Mutating a nanobody against a HicB-like antitoxin

The target is a HicB-like antitoxin domain-containing protein from Lactobacillaceae.

Target sequence: MKKDMVIYPAIFSQDGDYVFVQVPDLPGGFTQGTDTLDAVTMAEDLIGNLLEDKVNYPKPSEPQNLNLSTGESLVYISVDLAEFRAKYSRTVRKNVTIPEYLNVMAKEQRINVSQVLTEALKAKLSV

Starting nanobody, numbered sequentially along the chain: QLQLQESGPGLVKPSETLSLTCTVSGGSVNNSRYLWGWIRQPPGKGLEWIGHITKFGTAEYNPSLENRVTISVDTSKNQFSLKLSSVTAADTAVYYCARIDALLGEVDHRGQGTLVTVSS

Here is the predicted structure of the unmutated complex.
Amino acid sequence: MKKDMVIYPAIFSQDGDYVFVQVPDLPGGFTQGTDTLDAVTMAEDLIGNLLEDKVNYPKPSEPQNLNLSTGESLVYISVDLAEFRAKYSRTVRKNVTIPEYLNVMAKEQRINVSQVLTEALKAKLSV
Amino acid sequence: QLQLQESGPGLVKPSETLSLTCTVSGGSVNNSRYLWGWIRQPPGKGLEWIGHITKFGTAEYNPSLENRVTISVDTSKNQFSLKLSSVTAADTAVYYCARIDALLGEVDHRGQGTLVTVSS
Repeated sequence: MKKDMVIYPAIFSQDGDYVFVQVPDLPGGFTQGTDTLDAVTMAEDLIGNLLEDKVNYPKPSEPQNLNLSTGESLVYISVDLAEFRAKYSRTVRKNVTIPEYLNVMAKEQRINVSQVLTEALKAKLSV
Repeated sequence: QLQLQESGPGLVKPSETLSLTCTVSGGSVNNSRYLWGWIRQPPGKGLEWIGHITKFGTAEYNPSLENRVTISVDTSKNQFSLKLSSVTAADTAVYYCARIDALLGEVDHRGQGTLVTVSS
């Protein structure tokens, strides 16, 4: 499986009993966790969810260009988007048309047409 | 006490740029937990979200306006601003600046509003 790694600076701050998370480079890039470990996990899910349907990703900010306030910490979060898409993508139903002779042959050989279609698309899309 | 105050011209000619500034007092724009936003209410119509921005300059805009709108933030002046280009009479509205809770997506403070009329 070909990796698709991204990395973004995330800004963590304590908000009462929660750790608030902002990913400055991503619109809608807000989440929270119950502690630092949970906040890292939530940030990974956030990045994955925001980028799973994208082919172009925002450029990560350089840390020196982020003006942090007192109480804010910078935490780098990396996500393998190829792994994320493979684990969390939904299967959809598609109606397609194929030549009748191929349909008959595929049935006789008990070929999983959905699996063949999926693998062909993965190869064509280089994923 | 947190206050948000809109300022800018109340009359803008068609095709020109509407420009407003929100000055924040009793609180800081340099706060990552909030979004700094603009909403408007055309006469006789409901409220319309224009867009918002984070203290780091990450903006989101209403798709119907995004090709004409720019929101900016200046943490050193404790201000944020709205520019809406190529205005028409349809852009006549009361404009409000707002502080939005980033996680809840809810306005928790709003300015008094300023009427901007687009007219020759």

Nothing here is measured: every structure and every effect on binding is a computed prediction.

Q: The binder's Leu35, in CDR1, rests against target Phe30. What does Leu35Ile do to binding?

A: It greatly weakens predicted binding, and no reliable bound arrangement emerges. Since the two side chains are equally large and both hydrophobic, shape probably matters here. The starting sequence remains the working design.

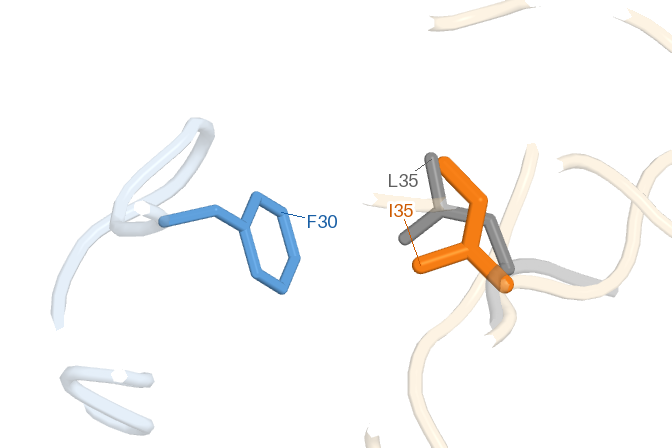
Leu35Ile beside target Phe30, with the old side chain gray, the new one orange and the target blue. Here and below, any dashes link polar atoms that lie close in one sampled model; the discussion ignores those that don't recur across predictions.

Q: Binder Leu35 and Thr54, in CDR2, both touch target Phe30. If Leu35Trp/Thr54Gln were made, would binding suffer?

A: Yes, predicted binding would suffer badly, with no convincing complex. Two larger side chains may crowd Phe30, though their effects cannot be separated.

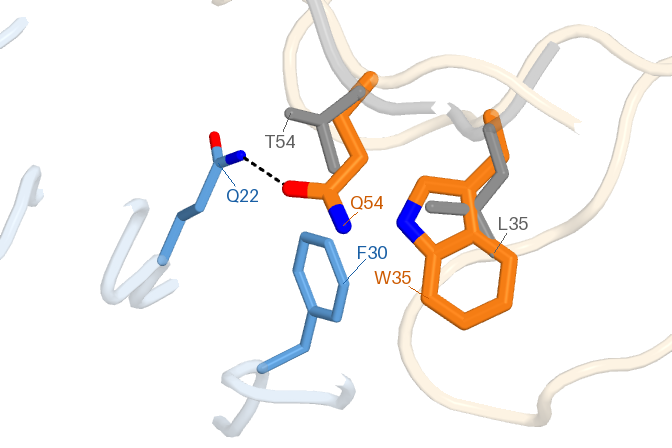
Leu35Trp/Thr54Gln with target Gln22 and Phe30.

Q: Binder Lys55 hydrogen-bonds to target Ser69 and forms a salt bridge with target Glu72. Is binding enhanced by Lys55Thr?

A: No, it is predicted to be sharply diminished, and the binder's placement becomes uncertain. Threonine is short and neutral, so losing the salt bridge is a likely cause.

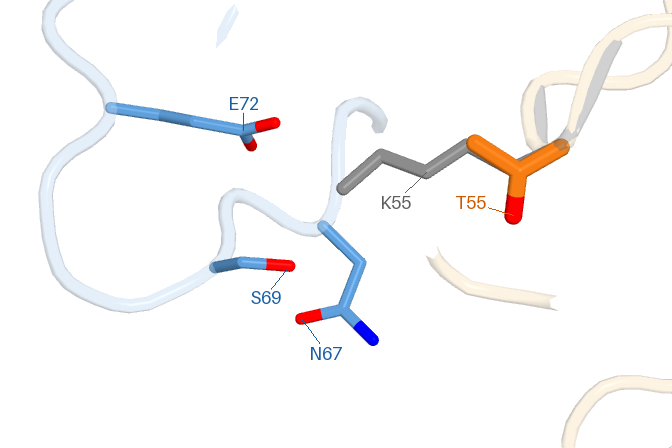
Lys55Thr with target Asn67, Ser69 and Glu72.

Q: Binder Ser32, in CDR1, hydrogen-bonds to target Glu72, while Leu103, in CDR3, lies against target Phe20, Phe30, Thr31 and Gln32. Does Ser32Tyr/Leu103Ile help or hurt?

A: It hurts severely in the prediction, leaving no dependable interface to inspect. Tyrosine may be too bulky, or isoleucine may fit leucine's site poorly.

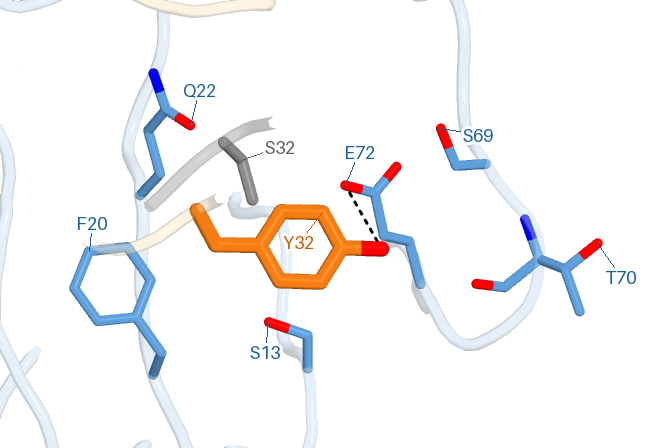
Ser32Tyr with target Ser13, Phe20, Gln22 and Glu72.

Q: Binder Thr58 and Glu60, in CDR2, both touch target Pro27 and hydrogen-bond to the target backbone at Pro24 and Gly28, respectively. Ala102, in CDR3, touches target Phe30. Will Thr58Gly/Glu60Ser/Ala102Leu let the binder engage more strongly?

A: No, it is expected to engage far less strongly, without a well-defined position. Trimming CDR2 could remove support and leucine could crowd Phe30, but this round isolates neither effect.

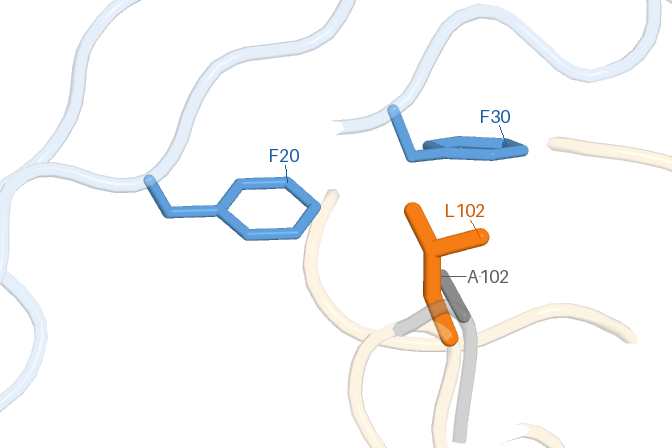
Ala102Leu with target Phe20 and Phe30.

Q: The working design still has Ser32, hydrogen-bonded to target Glu72. What does Ser32Val do to binding?

A: It greatly strengthens predicted binding and joins the working design. Valine nestles against target Phe20, and its backbone hydrogen-bonds to target Gln22. Neighboring binder Arg33 gains a hydrogen bond to the backbone of target Gln14. A compact hydrophobic group apparently suits this strand surface better than a hydroxyl.

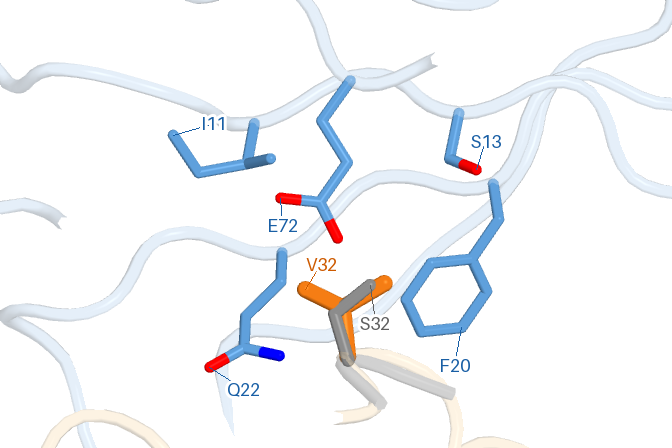
Ser32Val with target Ile11, Phe20, Gln22 and Glu72.

Q: Binder Thr54 touches target Phe30, and binder Phe56 sits among target Ile11, Gln22, Pro24 and Leu66. If Thr54Lys/Phe56Leu were made, would binding suffer?

A: Yes, modelled binding would suffer heavily, and the binder cannot be placed reliably. Burying a charge near Phe30 and giving up a broad aromatic ring are both plausible costs.

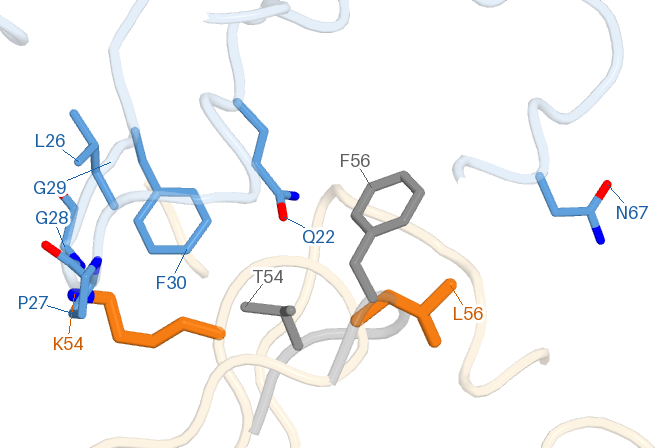
Thr54Lys/Phe56Leu with target Gln22, Pro27, Phe30 and Asn67.

Q: The methyl group of binder Ala102 meets target Phe30. Is binding enhanced by Ala102Ile?

A: No, predicted binding is diminished. Isoleucine reaches target Phe20 as well as Phe30, and contacts appear along the target's Asn67 to Ser69 loop. However, binder Leu103 loses target Phe30 and Thr31, and binder Arg33 loses its bond to target Gln14. The added bulk seems to displace a useful neighbor.

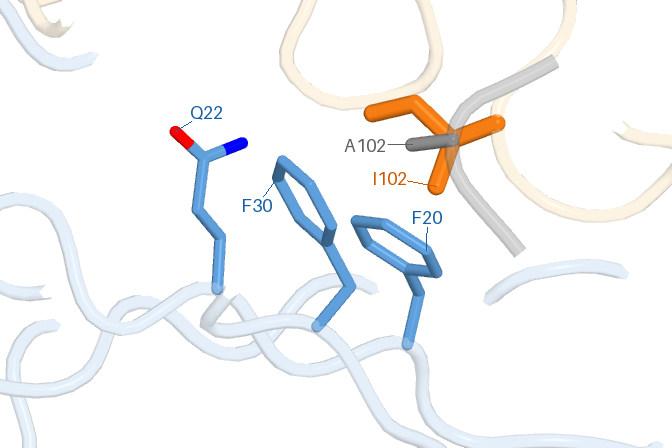
Ala102Ile with target Phe20, Gln22 and Phe30.

Q: In CDR1, Asn31 has no lasting target contact, while Arg33 leans on target Asp15 and Phe20, forming a salt bridge with the former. Does Asn31Asp/Arg33Ile help or hurt?

A: It helps predicted binding, and both mutations are carried forward. Asp31 also lacks a steady partner. Ile33 still touches target Asp15 and Phe20, without the salt bridge or the Gln14 bond, and binder Ala102 now reaches Phe20. Better hydrophobic cover of that ring may outweigh the polar losses, although neither mutation is tested alone.

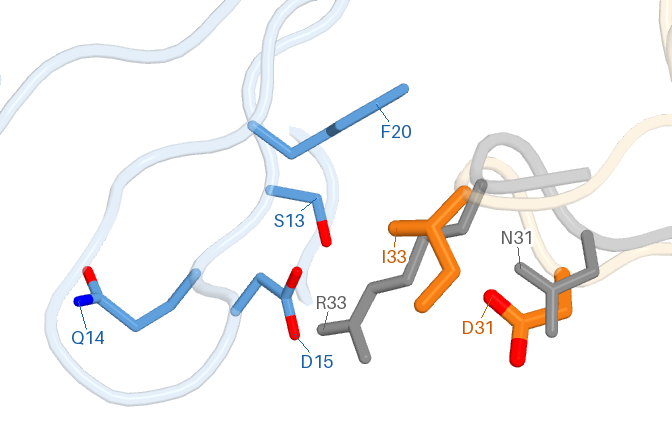
Asn31Asp/Arg33Ile with target Ser13, Gln14, Asp15 and Phe20.

Q: Binder Leu35, Thr54 and Leu103 all contact target Phe30, with Thr54 also touching target Gln22, and Leu103 target Phe20, Thr31 and Gln32. Will Leu35Asp/Thr54Ala/Leu103Tyr let the binder engage more strongly?

A: No, far less strongly by prediction, and no trustworthy complex results. A carboxylate beside Phe30 is probably unfavorable, but the smaller alanine or larger tyrosine could also spoil the fit.

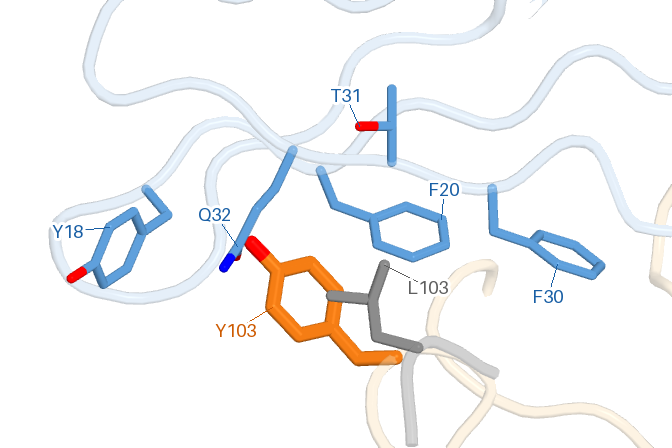
Leu103Tyr with target Tyr18, Phe20, Phe30, Thr31 and Gln32.

Q: Binder Glu60 touches target Pro27 and hydrogen-bonds to the backbone of target Gly28. What does Glu60Lys do to binding?

A: It drastically weakens computed binding, leaving the binder's position unresolved. Glutamate can accept a hydrogen bond from a backbone amide and lysine's side chain cannot, which may explain the loss.

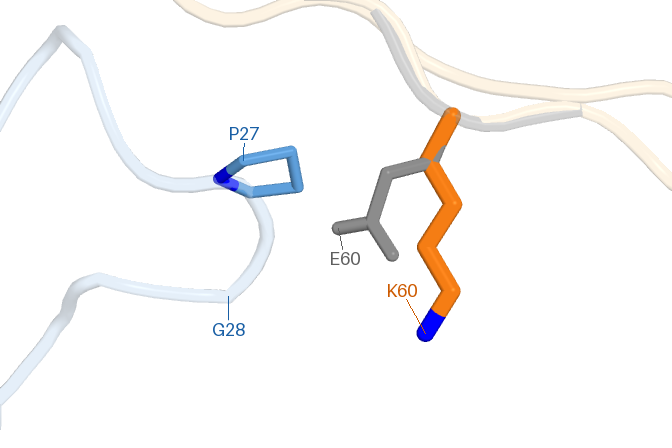
Glu60Lys with target Pro27 and Gly28.

Q: Binder Val29 and Asp101 make no persistent target contacts, while Thr58 touches target Pro27 and bonds to the target's Pro24 backbone. If Val29Ile/Thr58Met/Asp101His were made, would binding suffer?

A: No, predicted binding would actually improve, and all three enter the working design. Met58 trades the hydrogen bond for packing along target Asp25 and Pro27, His101 hydrogen-bonds to target Asp15, and Ile29 has no steady contact. Binder Val32 gains target Ile11. Against that, binder Lys55 loses target Ser69, binder Glu60 loses target Pro27, and binder Asp31 sits near the like-charged target Glu72. Replacing an acid near Asp15 and covering more of the Pro27 loop could both contribute.

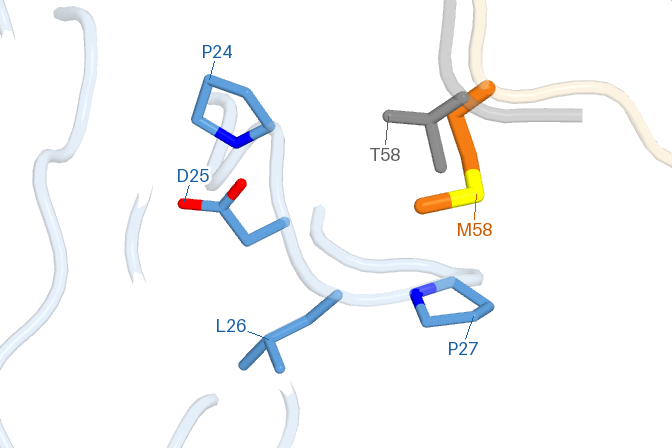
Thr58Met with target Pro24, Asp25, Leu26 and Pro27.

Q: The ring of binder Phe56 spans target Ile11, Gln22, Pro24 and Leu66. Is binding enhanced by Phe56Val?

A: No, modelled binding is diminished. Valine retains only Leu66, and target Gln22 loses its hydrogen bond to binder Val32 and its packing with binder Thr54. New bonds from binder Asn30 and Thr75 to target Asn67 do not compensate. Valine seems too small for this site.

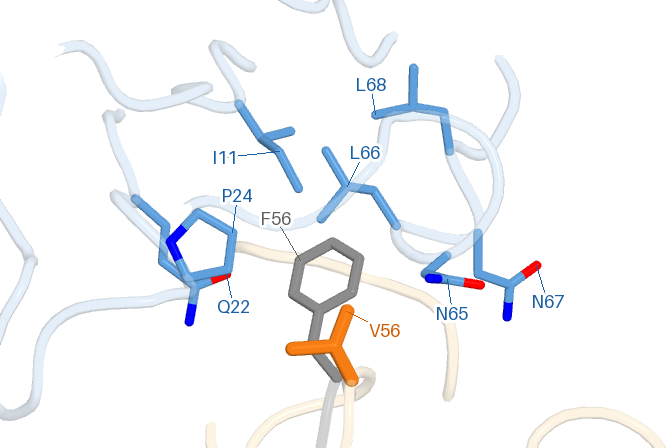
Phe56Val with target Ile11, Gln22, Pro24 and Leu66.

Q: Binder Ala102 now sits against both target Phe20 and Phe30. Does Ala102His help or hurt?

A: It hurts predicted binding badly. Histidine touches both rings and adds target Gln22, but binder Leu35 and Thr54 come away from Phe30, and binder Val32 loses its bond to Gln22. As with isoleucine, a larger residue here appears to gain contacts at its neighbors' expense.

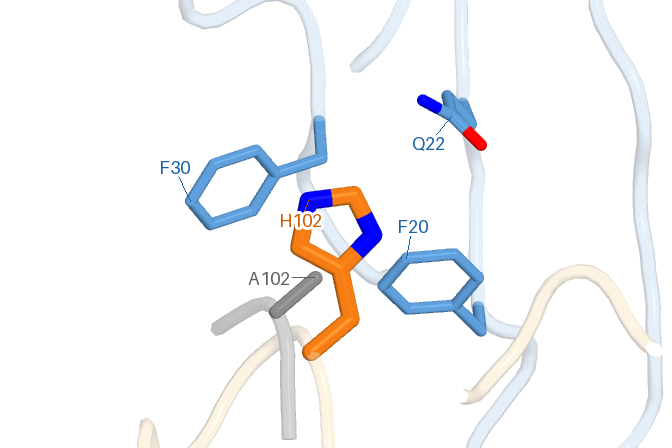
Ala102His with target Phe20, Gln22 and Phe30.

Q: Binder Lys55 pairs with target Glu72 and now hydrogen-bonds to the backbone of target Asn67. Will Lys55Arg let the binder engage more strongly?

A: No, it is predicted to engage much less strongly. Arginine keeps both interactions and adds a bond to target Ser69, while binder Asp31 is no longer close to Glu72. Yet binder Val32 loses its backbone bonds to target Gln22 and Glu72. The larger group may unsettle CDR1, though the contacts do not fully explain so large a drop.

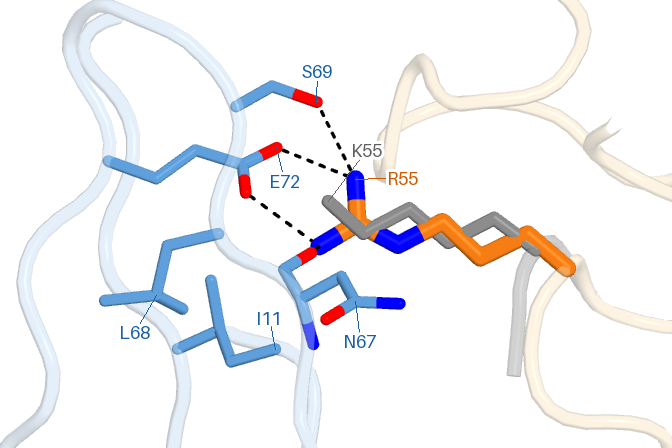
Lys55Arg with target Asn67, Ser69 and Glu72.

Q: Binder Phe56 contacts target Ile11, Gln22, Pro24 and Leu66, and binder His101 hydrogen-bonds to target Asp15. What does Phe56Tyr/His101Arg do to binding?

A: It weakens predicted binding. Tyr56 keeps the packing and bonds to the target's Asn67 backbone, Arg101 forms a salt bridge with target Asp15, and binder Asn30 and Lys55 gain bonds to target Ser69. These contacts do not explain the decline, and either mutation could be responsible.

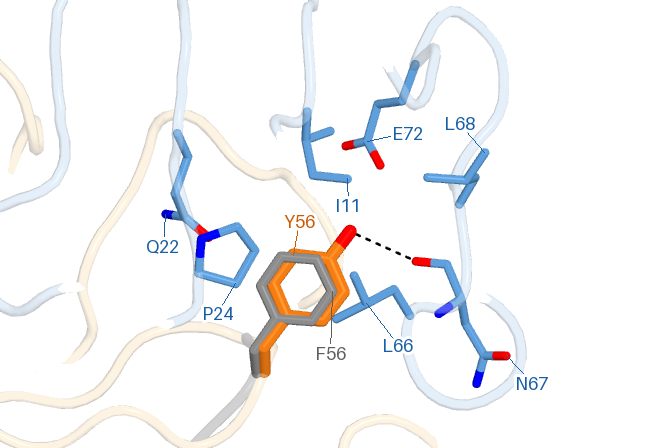
Phe56Tyr with target Ile11, Gln22, Pro24, Leu66 and Asn67.

Q: The working design retains Phe56 against target Ile11, Gln22, Pro24 and Leu66. If Phe56Glu were made, would binding suffer?

A: Yes, computed binding would suffer severely, with no credible bound structure. Glutamate removes the ring and brings charge to a largely nonpolar patch, which probably explains why it fares worse than valine.

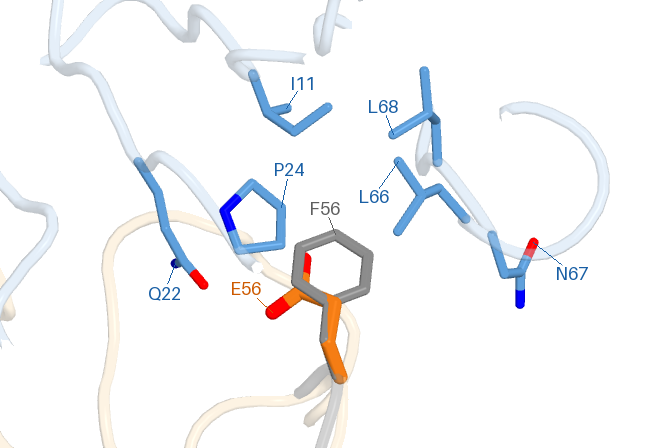
Phe56Glu with target Ile11, Gln22, Pro24 and Leu66.

The best design overall carries Val29Ile/Asn31Asp/Ser32Val/Arg33Ile/Thr58Met/Asp101His. It is predicted to bind far better than the start, with a confidently modelled interface.

Final sequence: QLQLQESGPGLVKPSETLSLTCTVSGGSINDVIYLWGWIRQPPGKGLEWIGHITKFGMAEYNPSLENRVTISVDTSKNQFSLKLSSVTAADTAVYYCARIHALLGEVDHRGQGTLVTVSS

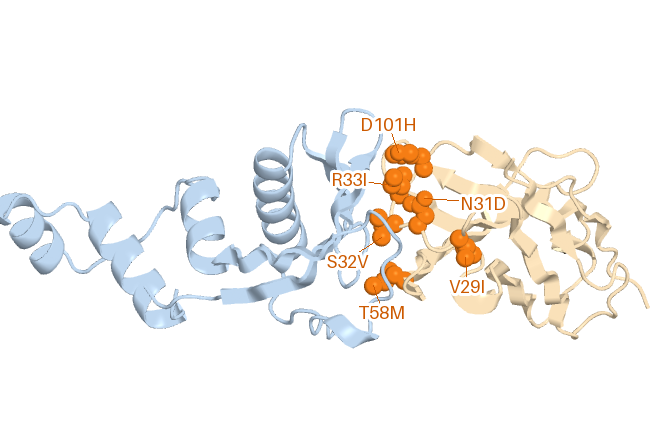
The final complex, with the target pale blue, the binder pale orange and side chains that differ from the start as orange spheres.

The predictions favor closely fitted hydrophobic side chains over the target's Phe20 and Phe30: valine at binder position 32, leucine at 35 and 103, and a small alanine at 102, with Thr54 alongside. Ser32Val is the only gain traced to a single mutation. Binder Ile33, Met58 and His101 belong to favorable combinations, so their individual worth is uncertain.

In CDR2, the predictions favor Phe56 against target Ile11, Pro24 and Leu66, Lys55 opposite target Glu72, and Glu60 at the target's Gly28 backbone. They argue against enlarging binder position 102, shrinking or charging 56, and reversing the charge at 60. Even conservative swaps at 35 and 55 are disfavored, as are new contacts that displace the binder's existing hold on target Phe30 and Gln22.